Mutating an antibody Fv against RraB

The target is the ribonuclease E inhibitor RraB from Caulobacteraceae: MSVFELNADVLAKLAASGADMISVRPVDFSVVFPDQEAAEAFAFLVRAKGFTTSIRRGDEDTASWDVTATLPLSPTCEAITIVELELEGMANPYGGQTDGWGFMRTMASSNQNT

The starting Fv, numbered sequentially along each chain: VH: QVQLQESGPGLVKPSETLSLTCTVSGGLIGAFGVRWGWIRQPPGKGLEWIGSIRNRGRTYYNPSLKSRVTISVDTSKNQFSLKMNSMTAADTAVYYCARQDPGVIKTDPDIIVYLFAYWGQGTLVTVSS VL: QSALTQPPSVSGAPGQRVAISCTGSSANIGAGSYVHWYQQLPRTAPKLLIYGNSNRASGVPDRFSGSQSGTSASLVITGLQPEDEADYFCQSYDSSLKARVFGTGTKVTVL

Folding the sequences together gives this model.
């Protein structure tokens, strides 16, 4: 199954659950790197292309540096897939790998500010 | 609401391969930022992490089991699987699948912790002749 | 032996306070790895209770609290209730084993 077909399936399921799939909205893309220097280099490059970024390390894994690259876009299958392919191409020279996309909130966000 | 259900044989002969599947409902296997894990619990004993898999297939295995474990994802079926070779009586346990959610700790916001937030009901696997 | 050691059992009367220790080492809790706590009711799957040493998971009553000091962590239950009777497991990461590790487990009995 191609990346486009996988994204089409995900988007269809999100639409069926009532998510707004029409409006321009922040879309989060996850890219994972083996070290901090690689993650920072990638984050620098994608900020020049209009993404905002955050970098976090997994406290359980010595080779898990997570970059969340966020871009406002209308979440069509074509738009999402083009962005994922572009991010993967930019990540590969630094040993990075894309790890999906979405609008995910962390458990800390749900628990900290209530 | 995300739900996980383990399926597979309840009885495995010594030296054979265990094959378990976890079916995810109420959520997507491709969900952003999560990991999918397998944990086991021998009867009356504690929990042992077996391994985890990320959205695009990167795996993390307990080194004590790594030589005989494979975790995989089938996104078209919304499932992930555990394969464990060379089973022995010591491998008799309840096997759980779980979704690991990312957590951010307010006082240490540059760290992600991966938490076993959703568990299947578990399936007993007995290794016996 | 086990990377995280817990007392096998603790008990208390309803309304009382119980504390469960989780003793680790410099390879896990002492290296700054966070401690999480899971509650396992009889014949059920574990449920996340506390994460990041002291943060309660969604829906967990405030009578449950966690802390960490040095190479050890502690789960405290105040106002003990009959439904708190369960097994409790701490969980962290061990850098020597390169694995997520669970504690030996503690059975809480409500008298």
């Amino acid at each position: 199954m191609s990346v486009f077909e996988l994204n089409a399936d995900v988007l269809a399921k999100l639409a069926a659950s009532g998510a707004d799939m029409i409006s321009v909205r922040p879309v989060d893309f996850s890219v994972v790197f083996p070290d901090q220097e690689a993650a920072e280099a990638f984050a620098f490059l994608v900020r020049a292309k209009g993404f905002t970024t955050s970098i976090r390390r997994g406290d359980e894994d010595t080779a898990s540096w997570d970059v969340t690259a966020t871009l406002p876009l209308s979440p069509t299958c074509e738009a999402i897939t083009i962005v994922e392919l572009e991010l993967e191409g930019m990540a590969n020279p630094y040993g990075g790998q894309t790890d999906g996309w979405g609008f995910m909130r962390t458990m800390a966000s749900s628990n900290q500010n209530t | 609401q995300v739900q996980l259900q383990e399926s597979g044989p309840g009885l495995v002969k010594p030296s054979e391969t265990l094959s378990l599947t976890c079916t995810v409902s109420g959520g997507l296997i491709g969900a952003f930022g999560v990991r999918w894990g397998w944990i086991r619990q021998p009867p009356g004993k504690g929990l042992e992490w077996i391994g985890s898999i990320r959205n695009r297939g990167r795996t993390y295995y307990n080194p004590s089991l790594k030589s005989r474990v494979t975790i995989s994802v089938d996104t078209s079926k919304n499932q992930f699987s555990l394969k464990m070779n060379s089973m022995t009586a010591a491998d008799t346990a309840v096997y759980y699948c779980a979704r690991q959610d990312p957590g951010v700790i307010k006082t240490d916001p540059d760290i992600i912790v991966y938490l076993f937030a959703y568990w299947g009901q578990g399936t007993l696997v007995t290794v016996s002749s | 032996q086990s990377a995280l050691t817990q007392p096998p059992s603790v008990s208390g009367a309803p309304g009382q306070r119980v504390a469960i220790s989780c003793t680790g080492s410099s390879a896990n809790i002492g290296a700054g790895s966070y401690v999480h706590w899971y509650q396992q009711l009889p014949r059920t799957a574990p449920k996340l209770l506390i994460y990041g040493n002291s943060n309660r998971a969604s829906g967990v009553p405030d009578r449950f609290s966690g802390s960490q000091s040095g190479t050890s962590a502690s789960l405290v239950i105040t106002g003990l209730q009959p439904e708190d009777e369960a097994d409790y497991f701490c969980q962290s990461y061990d850098s020597s084993l390169k694995a997520r590790v669970f504690g030996t487990g503690t059975k809480v009995t409500v008298l």

Every structure and binding outcome here is computed, and none has been measured.

Q: What does leucine in place of light-chain Tyr51, in the framework, do?

A: Predicted binding stays about the same. The tyrosine only grazes target Ala108, and the leucine only grazes target Met107, so this position appears to contribute little. Heavy-chain Ile112 loses its contact with target Asp66 at no evident cost. The starting design remains the parent, the best design so far.

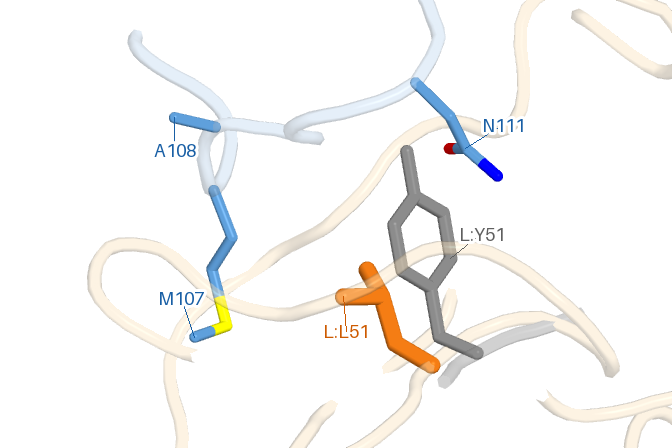
Leucine (orange) in place of light-chain Tyr51 (gray), with target Met107, Ala108 and Asn111 in blue. In every panel, a dashed line is a polar contact in that particular model; a bond that most other predictions lack is treated as absent in the text.

Q: How does valine in place of heavy-chain Leu115, in CDR-H3, fare?

A: The variant is roughly level with the parent in the prediction and is not kept. Leucine has no stable contact, whereas valine rests against target Met107. The light chain also gains contacts with target Met107, Ser110 and Asn111, while heavy-chain Ile112 comes away from target Asp66. The extra contacts with the target's tail bring no net benefit.

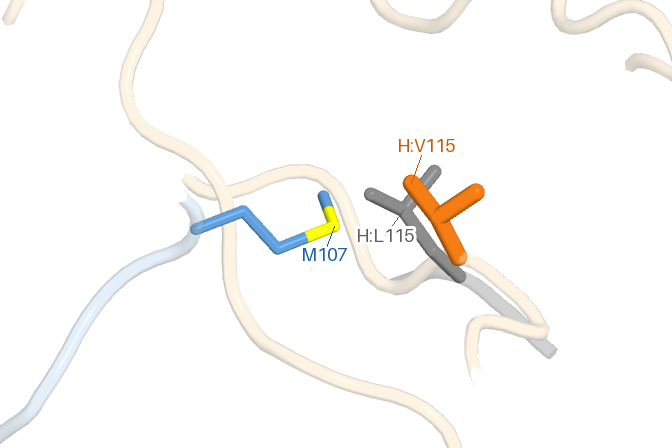
Valine in place of heavy-chain Leu115, with target Met107.

Q: What follows from leucine in place of heavy-chain Ile105, in CDR-H3?

A: Computed binding is essentially unchanged. Neither of these similar hydrophobic side chains makes lasting contact with the target, and the parent stays as it is.

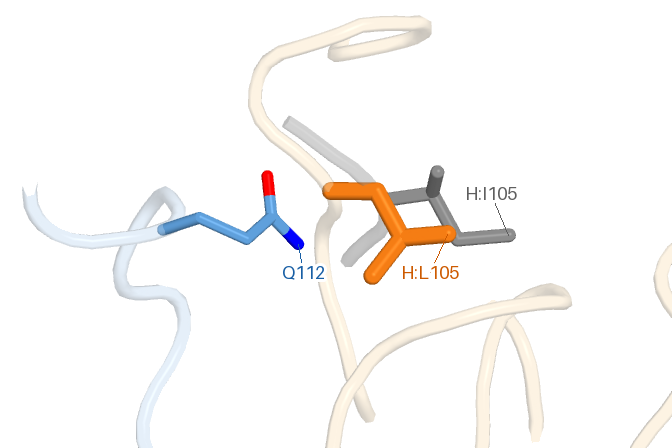
Leucine in place of heavy-chain Ile105, with target Gln112.

Q: What about glutamine in place of heavy-chain Asn55, in CDR-H2?

A: This mutation is predicted to boost binding. Asparagine only brushes target Asp99 and Gly100, but glutamine lies against Asp99 and hydrogen-bonds to its backbone. The extra methylene probably brings the amide within reach. Next door, heavy-chain Arg54 gains contact with target Val32. This variant becomes the parent.

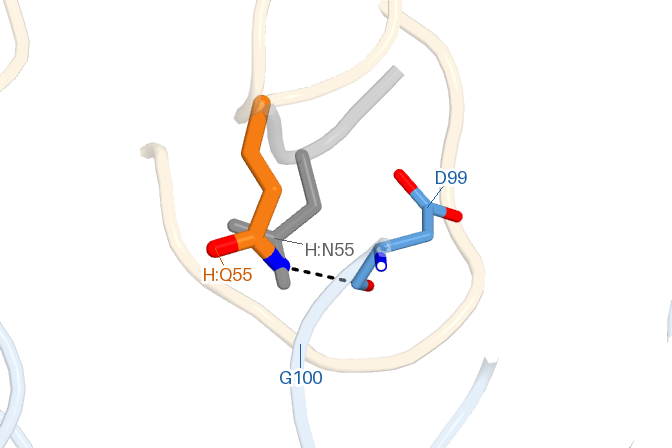
Glutamine in place of heavy-chain Asn55, with target Asp99 and Gly100.

Q: What happens with lysine in place of heavy-chain Arg56, in CDR-H2?

A: Computed binding goes down. The arginine forms a salt bridge with target Glu84, makes a backbone hydrogen bond to Gln97 and leans on Asp99. Lysine merely skims target Glu84, Gln97 and Thr98, and the Fv shifts on the target. Positive charge alone seems insufficient without arginine's reach and broad guanidinium group, so the arginine stays.

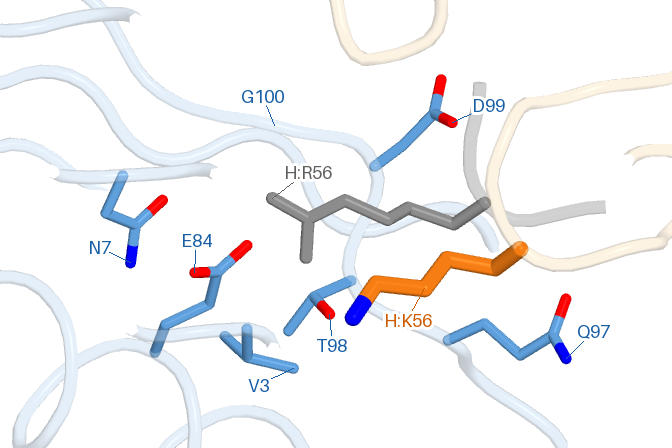
Lysine in place of heavy-chain Arg56, with target Glu84, Gln97, Thr98 and Asp99.

Q: How does alanine in place of heavy-chain Arg54, in CDR-H2, compare with the parent?

A: It brings a large predicted loss and is discarded. Arginine forms salt bridges with target Asp66 and Asp99 and touches Val32, while alanine hardly reaches Asp99. The binding pose moves, and despite some new contacts, hydrogen bonds from heavy-chain Arg35 to target Ser64 and from heavy-chain Tyr114 to target Asp66 disappear. Arg54 likely anchors the loop to the two aspartates.

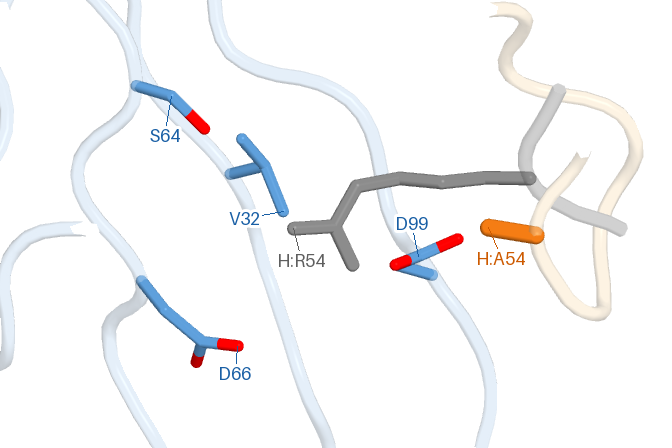
Alanine in place of heavy-chain Arg54, with target Val32, Ser64, Asp66 and Asp99.

Q: What is the effect of proline in place of heavy-chain Phe32, in CDR-H1?

A: The predicted effect is negative. The phenyl ring spreads over target Asp28, Ser30, Gly100, Trp101 and Gly102. Proline keeps Gly100 and Trp101 and adds Met107, but gives up the rest as the Fv repositions. Its small ring probably cannot cover this surface, where glycines leave room for a broad, flat group. Phe32 is retained.

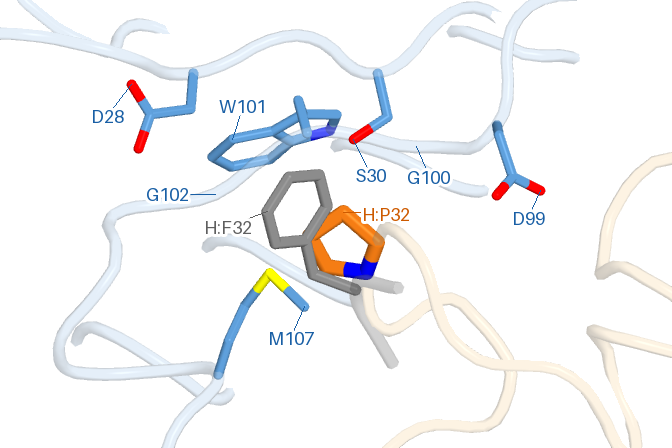
Proline in place of heavy-chain Phe32, with target Asp28, Ser30, Gly100, Trp101, Gly102 and Met107.

Q: What does histidine in place of heavy-chain Arg54 do?

A: The variant comes out behind in the prediction and is dropped. Histidine touches and hydrogen-bonds to target Asp99, but both salt bridges and the contact with target Val32 are gone. Its partial hold may explain why it costs less than alanine, although a shorter, mostly neutral side chain is a poor match for two carboxylates.

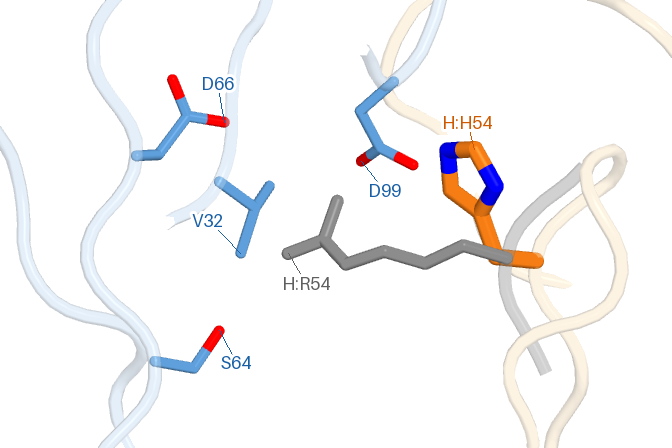
Histidine in place of heavy-chain Arg54, with target Val32, Ser64, Asp66 and Asp99.

Q: How does serine in place of heavy-chain Phe32 fare?

A: Computed binding goes down sharply, and the parent stands. Serine still meets target Gly100 and Trp101, and even hydrogen-bonds to the Trp101 backbone, but loses Asp28, Ser30 and Gly102. Together with the milder result for proline, this suggests that nonpolar coverage matters more here than an added hydrogen bond.

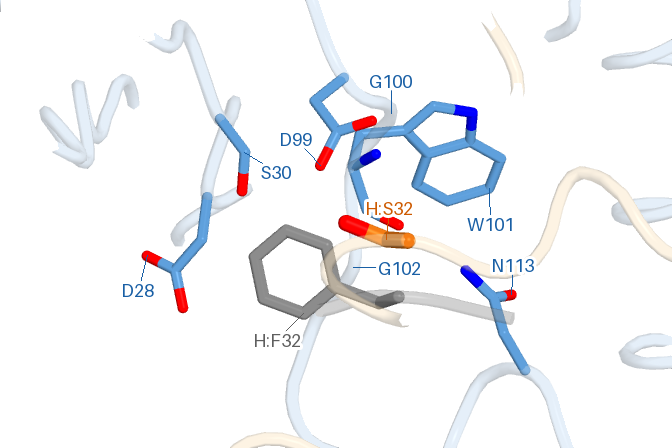
Serine in place of heavy-chain Phe32, with target Asp28, Ser30, Gly100, Trp101 and Gly102.

Q: What about aspartate in place of light-chain Arg100, in CDR-L3?

A: The mutation is predicted to diminish binding greatly. Arginine forms salt bridges with Asp59 and Glu60 in an acidic target loop, where aspartate finds no stable partner and is probably repelled. The pose changes, and heavy-chain Tyr114 loses its backbone hydrogen bond to target Asp59. The parent keeps its arginine.

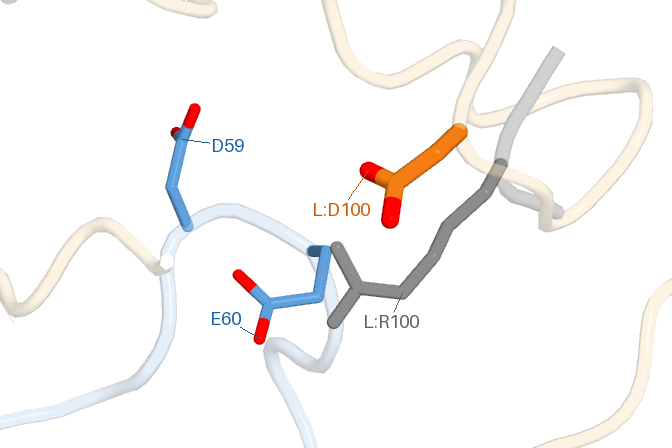
Aspartate in place of light-chain Arg100, with target Asp59 and Glu60.

Q: What happens with isoleucine in place of heavy-chain Arg58, in CDR-H2?

A: The result is a predicted gain. This arginine has no salt bridge and makes only glancing contact with target Val32, Gly95 and Gln97. Isoleucine settles against Val32 and Gln97, a patch that seems to suit a compact hydrophobic group. Heavy-chain Arg56 also gains a hydrogen bond to target Asn7 and a backbone hydrogen bond to target Asp99. Ile58 joins Gln55 in the new parent.

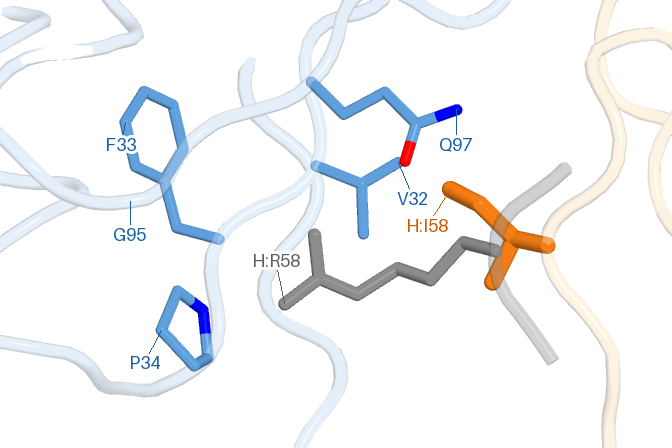
Isoleucine in place of heavy-chain Arg58, with target Val32, Gly95 and Gln97.

Q: What follows from proline in place of heavy-chain Lys106, in CDR-H3?

A: The predicted effect is neutral. Neither residue engages the target steadily, which may be why removing a charge and constraining the backbone matter so little. The mutation is not carried forward.

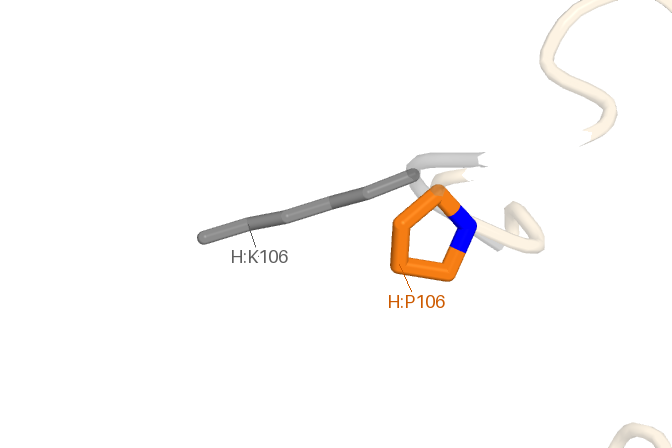
Proline in place of heavy-chain Lys106, with no target residue near enough to be drawn.

Q: What is the effect of lysine in place of heavy-chain Gln55, in CDR-H2?

A: It is predicted to diminish binding. Glutamine sits against target Asp99. Lysine forms no salt bridge with that aspartate, and instead lies on target Gly100 and hydrogen-bonds to the Trp101 backbone. Heavy-chain Phe32 loses its contact with target Gly100, and heavy-chain Arg56 its backbone hydrogen bond to target Gln97. The longer side chain may overshoot and disturb its neighbors, so Gln55 stays.

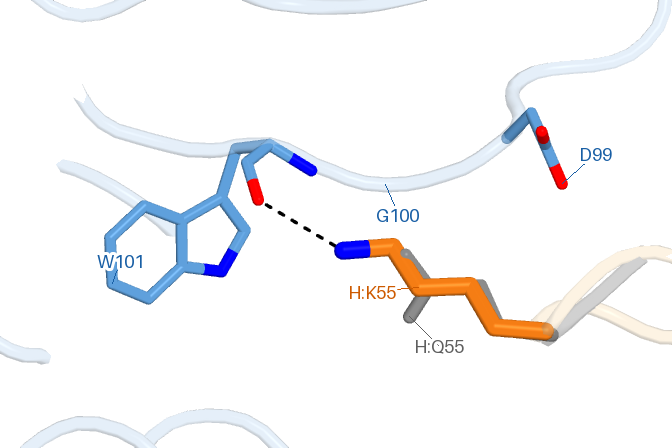
Lysine in place of heavy-chain Gln55, with target Asp99, Gly100 and Trp101.

Q: How does threonine in place of heavy-chain Leu28, in CDR-H1, compare with the parent?

A: The two are about even in the prediction. Both side chains rest against target Lys13, a contact that apparently tolerates a smaller, more polar residue. The parent is unchanged.

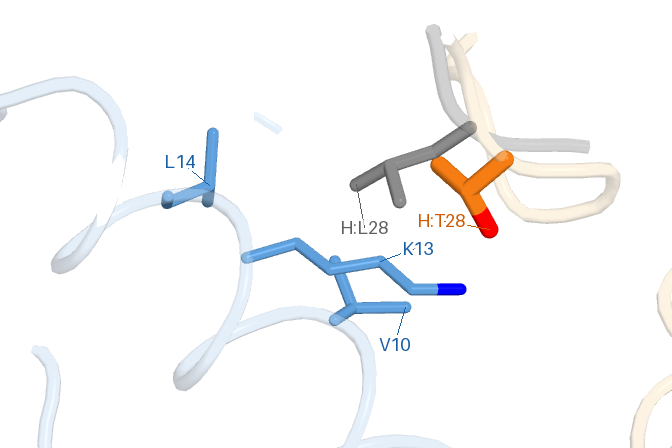
Threonine in place of heavy-chain Leu28, with target Val10, Lys13 and Leu14.

Q: What does alanine in place of heavy-chain Gly30, in CDR-H1, do?

A: Computed binding goes up, and the mutation is kept. Glycine has no stable contact, alanine just brushes target Val10, and heavy-chain Arg56 loses its hydrogen bond to target Asn7. These contacts do not readily explain the gain, though alanine may steady the loop by limiting backbone freedom.

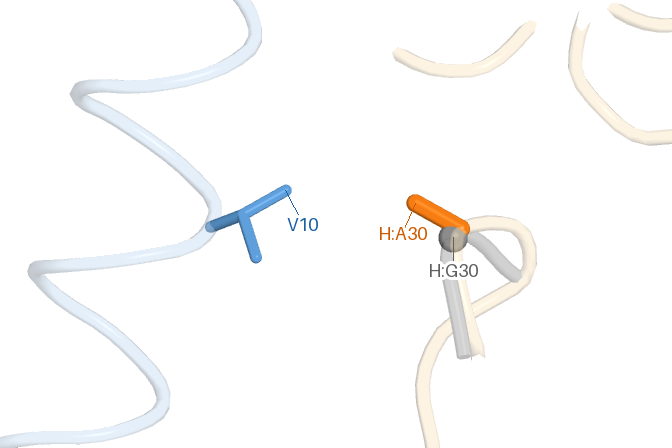
Alanine in place of heavy-chain Gly30, with target Val10.

The best design overall carries three heavy-chain mutations: alanine in place of Gly30, glutamine in place of Asn55 and isoleucine in place of Arg58. It comes out far ahead of the starting design in the prediction, and its interface is modelled with confidence.

Its sequence is: VH: QVQLQESGPGLVKPSETLSLTCTVSGGLIAAFGVRWGWIRQPPGKGLEWIGSIRQRGITYYNPSLKSRVTISVDTSKNQFSLKMNSMTAADTAVYYCARQDPGVIKTDPDIIVYLFAYWGQGTLVTVSS VL: QSALTQPPSVSGAPGQRVAISCTGSSANIGAGSYVHWYQQLPRTAPKLLIYGNSNRASGVPDRFSGSQSGTSASLVITGLQPEDEADYFCQSYDSSLKARVFGTGTKVTVL

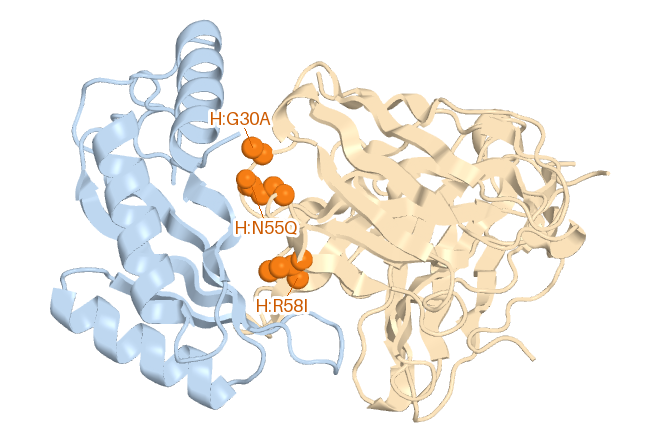
The final complex, with the target pale blue, the Fv pale orange and the side chains that differ from the start as orange spheres.

Against RraB, the predictions favor arginines that meet acidic partners: heavy-chain Arg54 with target Asp66 and Asp99, heavy-chain Arg56 with target Glu84, and light-chain Arg100 with target Asp59 and Glu60. They also favor a broad aromatic side chain at heavy-chain position 32, over target Gly100 to Gly102. Around these anchors, the heavy chain does best with glutamine at 55 to reach target Asp99, hydrophobic isoleucine at 58 against target Val32, and alanine at 30. Heavy-chain residues 109 to 114 hold target Arg56, Arg57 and Asp59 through backbone hydrogen bonds in the model, although no variant tests them directly.

Mutations at heavy-chain positions 28, 105, 106 and 115 and light-chain position 51 make little computed difference. The predictions argue against shrinking heavy-chain Phe32, putting lysine at heavy-chain position 55 or 56, removing the charge of heavy-chain Arg54, or facing the target's acidic loop with another acid.